# Fitting a nanobody to a YraN family protein

This site on a YraN family protein poses a mixed chemical problem. Its strands expose greasy side chains that need covering, beside backbone groups that need hydrogen-bond partners once water is displaced. Nearby loops add polar and acidic residues, and a nanobody must match all of this with one surface.

Target sequence: MNTRGQLAEDLACQYLQKHGCAIICHNFFSPYGEIDIIALKDEVLHFIEVKSRAKDEPLYAVTPSKLQKIQQTIGFYFQKNPSDDLAFCIDVLTLKGELPNCQFEWIQNIIF

Starting nanobody: EVQLVESGGGLVQAGGSLRLSCVASGITVSDSLLAWYRQPPGNERDWVATIFRENINYADSVKGRFTVSRDNAKNTLYLQMNSLEPEDTATYYCWDIRRKIWGQGTLVTVSS

Modelled complex:
Amino acid sequence: MNTRGQLAEDLACQYLQKHGCAIICHNFFSPYGEIDIIALKDEVLHFIEVKSRAKDEPLYAVTPSKLQKIQQTIGFYFQKNPSDDLAFCIDVLTLKGELPNCQFEWIQNIIF
Amino acid sequence: EVQLVESGGGLVQAGGSLRLSCVASGITVSDSLLAWYRQPPGNERDWVATIFRENINYADSVKGRFTVSRDNAKNTLYLQMNSLEPEDTATYYCWDIRRKIWGQGTLVTVSS
């Protein structure tokens, strides 16, 4: 039940590491939802939603309902992990095409 | 002045166990964002686990087999590795993520 999604998240972690991120957590759960990857780059915490589609294009838009769950989960993260001196942002990392030979698009800071 | 020194690597048969140590100086392990990474021969470094205070997060490939712990009195981070597989063969590093300081590494070789 996990091979394509698990492969996509593994590839996402590798991509992020190559682009200067330290992985903090994979699949962080809260009562409100889940964050796929939490990573640190240049003193900024990136809360990353991973999107993978075998042949498709569009869906890197995070629905308002999903975004609310992500924001609540971030609050839960900081309650457990006080890091008052770190800025944070919410990102989408998309993997387009066949895995593992996909195209990555890292859309950083999707909320202003 | 900050140093991380790994030890405990060696040759072990598949199914065996090893415990790695990372002795820190110049930082306090209980207040530091620390990670274990590994570099298989001929490959890039892969994330293994991250620890900050009470929170420990593992890569899927090692969950259930590897355990991170620390001894604050000895300022030492540990990686207990059980049920070792040949794919776990790598040089293992501890890393102070925010200070960007790596240890020198300790080699683990798992034979079939």

All structures and binding outcomes here were computed, and none was measured. Residues are numbered sequentially along each chain, not by an antibody scheme.

In the starting model, the binder's CDR1 touched target I24, CDR2 reached from that strand to target K80 and N81, and CDR3 met target A22, E43, D85 and L86. Framework residues also contacted the strand. Each mutant was built on the running best, initially this design.

## L33→F/R53→I/N55→T

Binder L33 in CDR1 rested on target I24. In CDR2, R53 had no stable partner, while N55 hydrogen-bonded to target N81 and the K80 backbone. The substitutions were predicted to reduce affinity greatly. No reliable pose emerged, and the loss could not be assigned to any one mutation.

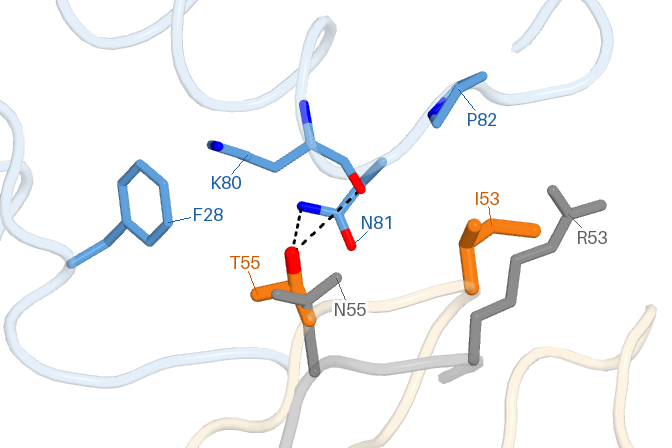
Binder N55→T and R53→I near target F28, K80, N81 and P82, with old side chains gray, new ones orange and target residues blue. These views use one predicted model apiece and draw its polar contacts as dashes; the text follows the consensus of the predictions, so the two can differ.

## T50→D/N57→Y/R98→K

In CDR2, T50 bonded to the target's I23 backbone and touched I24, while N57 touched target C25. In CDR3, R98 formed salt bridges with target E43 and D85. Versus the running best, this variant was predicted to be much the weaker binder. Its placement was uncertain. Burying aspartate against a greasy strand could be costly, but that mutation was not isolated.

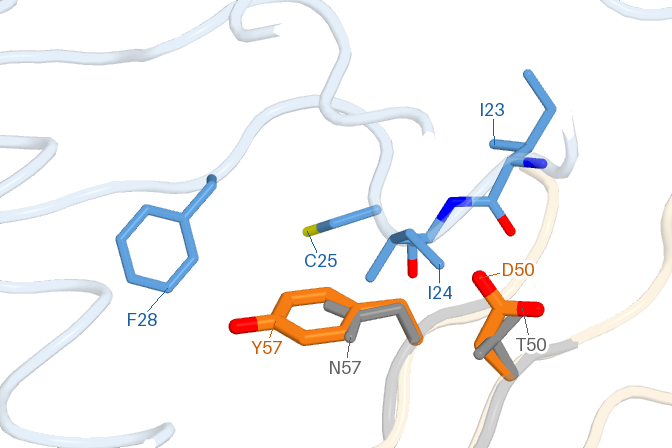
Binder N57→Y and T50→D, overlaid on the earlier pose beside target I23, I24, C25 and F28.

## N55→Y

This mutation replaced the CDR2 amide that bonded to target K80 and N81. With tyrosine introduced, modelled affinity fell sharply. The complex had no dependable geometry, perhaps because a large ring could not reproduce asparagine's close polar contacts.

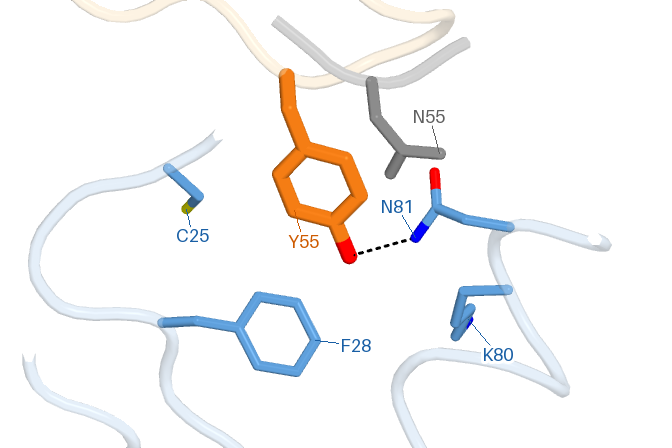
Binder N55→Y near target C25, F28, K80 and N81.

## L33→V/N57→S/R98→N

Binder L33 and N57 touched target I24 and C25, respectively, and R98 paired with the target's acidic loops. The variant was predicted to bind far worse. Its contacts could not be trusted, but shortening these side chains and removing a positive charge plausibly cost both packing and attraction.

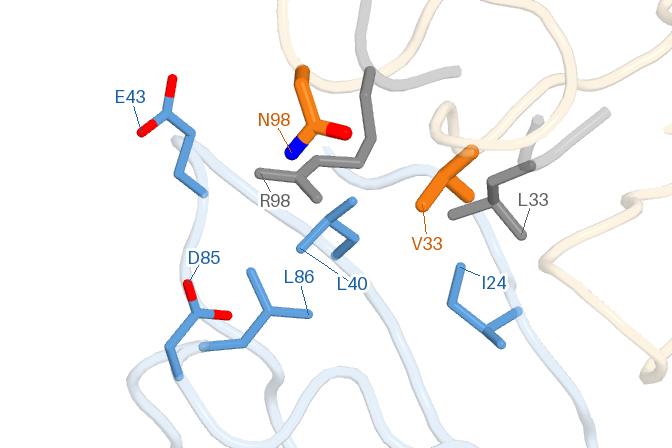
Binder R98→N and L33→V near target I24, L40, E43, D85 and L86.

## N55→T

Binder N55, the partner of target K80 and N81, became another small polar residue. The substitution greatly reduced computed affinity, leaving no convincing pose. Threonine branches near the backbone and has a shorter reach, so it may have missed those partners in this version of the loop.

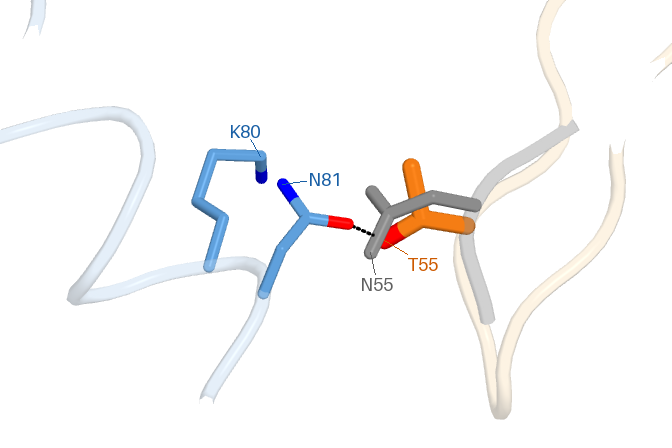
Binder N55→T beside target K80 and N81.

## N57→S

Binder N57 lay against target C25. Versus the running best, the serine variant was expected to be the weaker binder. It could not be placed reliably, so poorer packing by the smaller side chain was only a possible explanation.

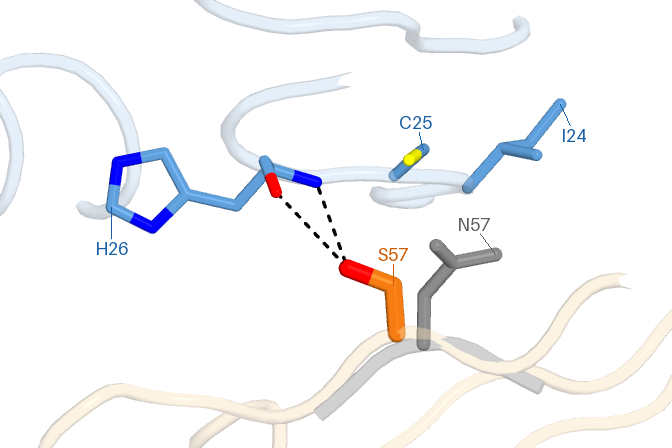
Binder N57→S beside target I24, C25 and H26.

## F52→H

F52 in CDR2 only grazed target N81 and P82. With histidine introduced, predicted affinity held roughly steady. The new ring brushed the same residues, apparently finding no use for its polar nitrogens. The running best stayed unchanged.

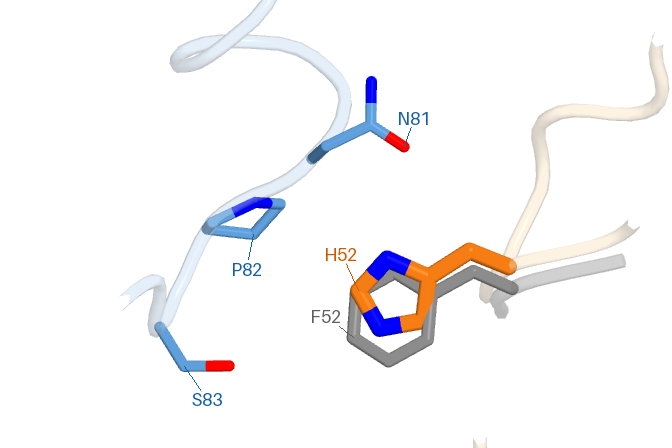
Binder F52→H near target N81, P82 and S83.

## I97→V

I97 in CDR3 sat against target A22. The valine variant bound worse in the prediction and had no settled pose. Valine is one carbon smaller and may have left a gap over the small alanine.

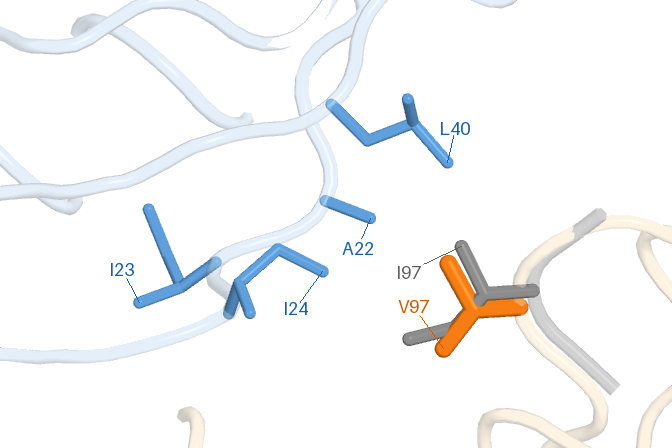
Binder I97→V near target A22, I23, I24 and L40.

## E54→P

E54 in CDR2 made no persistent target contact. The proline substitution reduced predicted affinity. No trustworthy contacts were available to explain this, although proline restricts the backbone and could have distorted the loop.

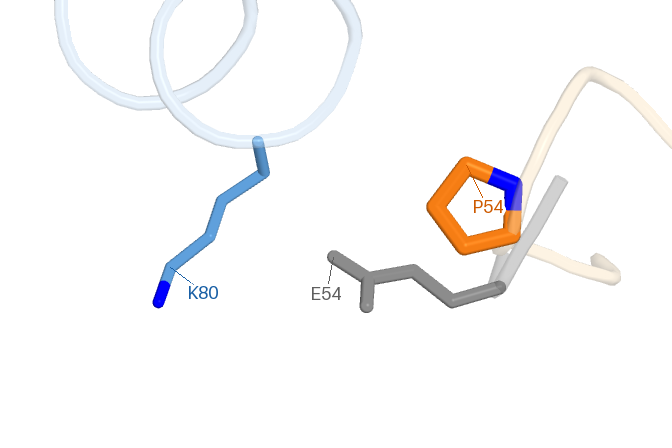
Binder E54→P near target K80.

## F52→H/N55→T/N57→S

In CDR2, F52 skimmed target N81 and P82, N55 bonded to target K80 and N81, and N57 touched target C25. This variant was predicted to be much the stronger binder, and it became the running best.

Binder H52 now hydrogen-bonded to target Y77 and S83. T55 touched target F28 and bonded to N81 through both side chain and backbone, while S57 bonded to the target's H26 backbone. Binder R53 gained a bond to the target's P82 backbone, and the E54 backbone bonded to target N81. In exchange, framework Y37 lost its bond to target I23, and W47 left target C25.

Singly, these mutations had been neutral or harmful. Together they probably let CDR2 settle into a fit that none could reach alone.

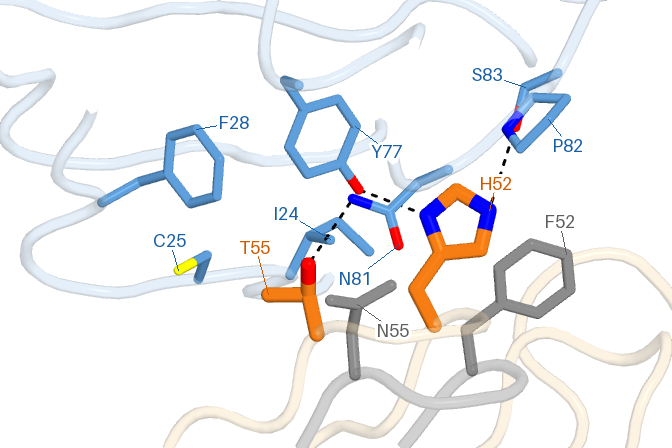
Binder N55→T and F52→H among target F28, Y77, N81, P82 and S83.

## S57→N

Binder S57 touched target C25 and bonded to the H26 backbone. With asparagine restored, computed affinity fell steeply. N57 still touched C25 but lacked the backbone bond, and binder H52 lost its hold on target Y77 and its packing against N81. The short hydroxyl side chain seemed to help seat the remodelled loop.

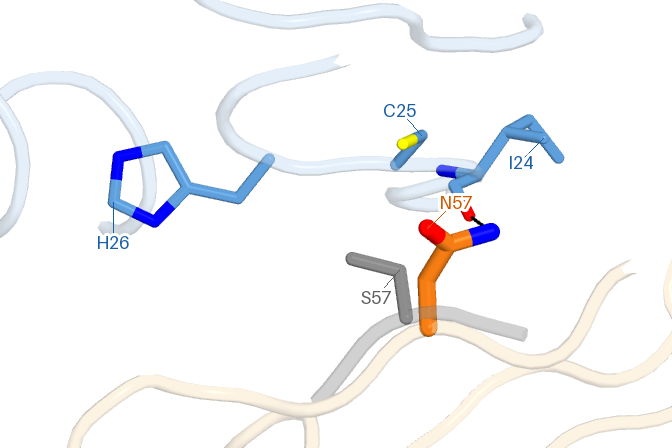
Binder S57→N beside target I24, C25 and H26.

## R98→Y

Binder R98 bridged to target E43 and D85 and leaned on L86. The tyrosine variant was predicted to bind much worse. The salt bridges vanished and the ring scarcely reached L86, suggesting that this acidic patch needed a positive partner. Farther away, binder H52 lost target Y77 and R53 stopped packing against target N81.

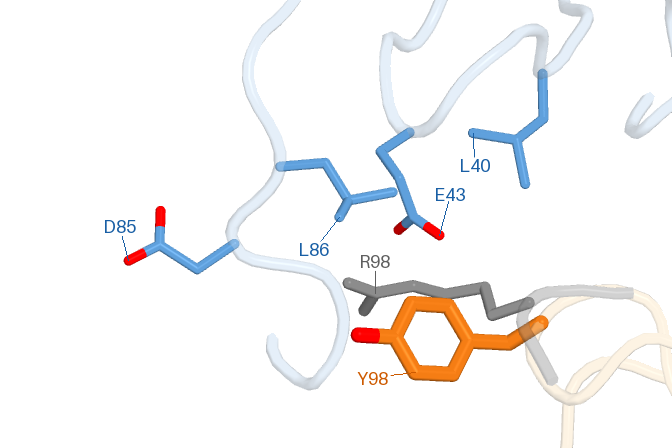
Binder R98→Y near target L40, E43, D85 and L86.

## I97→L

Binder I97, against target A22, was swapped for its isomer. The substitution strongly reduced modelled affinity. Leucine still touched A22, but binder W95 no longer did. Moving the branch may have disturbed neighboring packing, though so small a contact change hardly explained so large a loss.

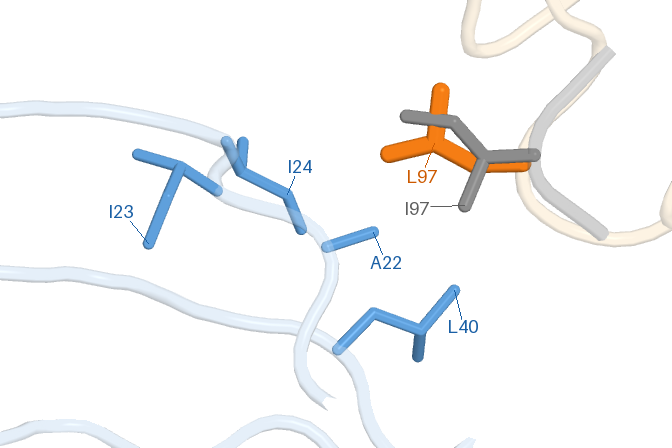
Binder I97→L near target A22, I23, I24 and L40.

## R53→G/T55→S/S57→N

Binder R53 contacted target N81 and P82, T55 met target F28 and N81, and S57 met target C25 and H26. Versus the running best, this variant was predicted to be the weaker binder.

Glycine only brushed N81, S55 kept a bond to N81 but lost F28, and N57 lacked the H26 bond. Binder E54 also lost its bond to N81, while Y37 regained target I23. A thinner CDR2 interface probably explained the decline. It was milder than with S57→N alone, again suggesting that these positions were coupled.

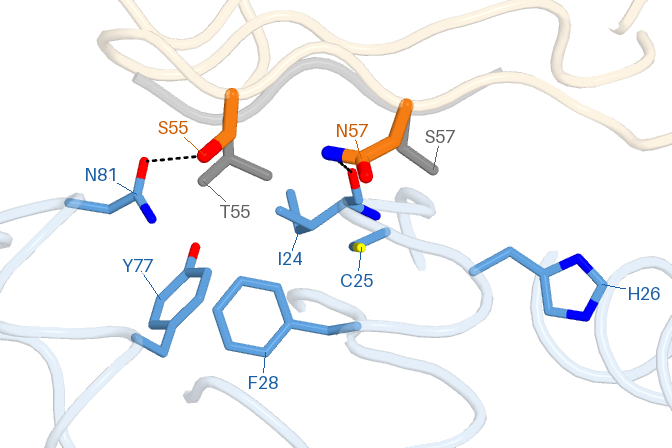
Binder T55→S and S57→N near target C25, H26, F28 and N81.

## L33→Y/H52→Q/E54→Y

Binder L33 touched target I24, H52 bonded to target Y77 and S83, and E54 used its backbone to bond to target N81. With these mutations introduced, predicted affinity fell.

Y33 kept target I24, reached L86 and bonded to S83. Q52 retained the Y77 bond but lost the S83 bond and Y77 packing, and Y54 preserved the backbone bond. Glutamine's flexibility or a buried tyrosine hydroxyl might have been costly, but the contacts identified no single cause.

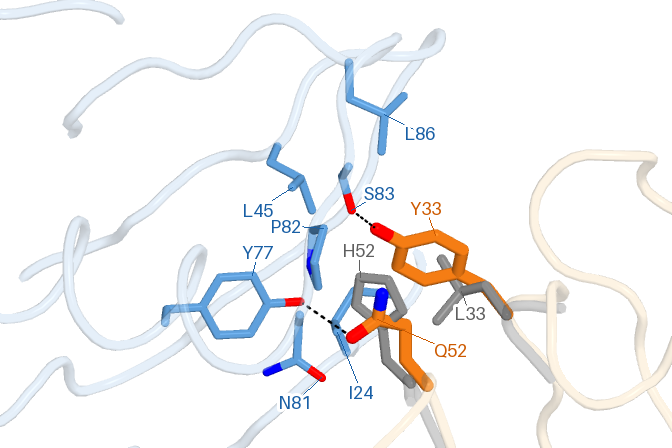
Binder H52→Q and L33→Y near target I24, Y77, N81, S83 and L86.

## L33→F

L33 in CDR1 contacted only target I24. The phenylalanine variant was predicted to bind better and became the running best. Its ring spanned target I24, L40 and L86, and binder E54 gained contact with target K80. Binder H52 lost target Y77 and S83, so the broader hydrophobic packing apparently outweighed those contacts. The same mutation had appeared in the first mutant, but alongside N55→T, which was damaging by itself in that setting.

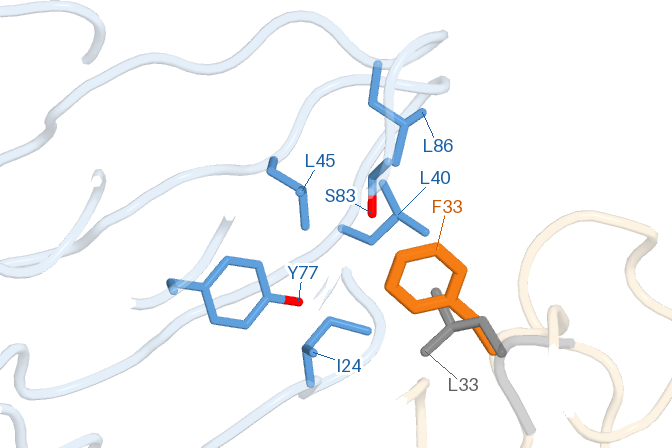
Binder L33→F among target I24, L40, L45, Y77, S83 and L86.

## L33→F/F52→H/N55→T/N57→S: the overall best

The best design carried these four mutations. It had a confidently modelled interface and was predicted to bind far better than the start.

Final sequence: EVQLVESGGGLVQAGGSLRLSCVASGITVSDSFLAWYRQPPGNERDWVATIHRETISYADSVKGRFTVSRDNAKNTLYLQMNSLEPEDTATYYCWDIRRKIWGQGTLVTVSS

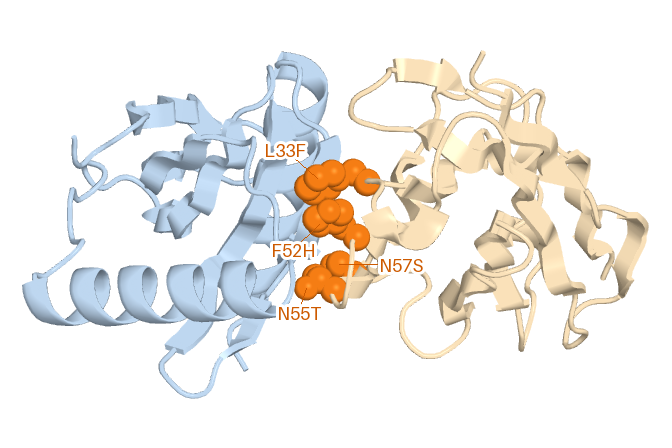
The final complex, with the target pale blue, the binder pale orange and the mutated side chains as orange spheres.

## What this target wants

The predictions favored a nonpolar aromatic ring at binder position 33, covering target I24, L40 and L86. In CDR3, they favored isoleucine at 97 against target A22 and L40, and arginine at 98 to pair with target E43 and D85.

In CDR2, they favored H52, T55 and S57 as a set. The small hydroxyl residues bonded to target N81 and the H26 backbone, while binder R53 and E54 engaged the target's K80 to P82 stretch. Histidine's own hydrogen bonds appeared dispensable once F33 was present. Binder T50 kept its bond to the target's I23 backbone, with framework W47 resting on that same residue.

The predictions argued against trimming or rebranching I97, replacing R98 with a neutral ring, or putting proline at 54 or tyrosine at 55 in the starting loop. They also argued against splitting up the CDR2 set, whose benefit appeared only when its three mutations came together.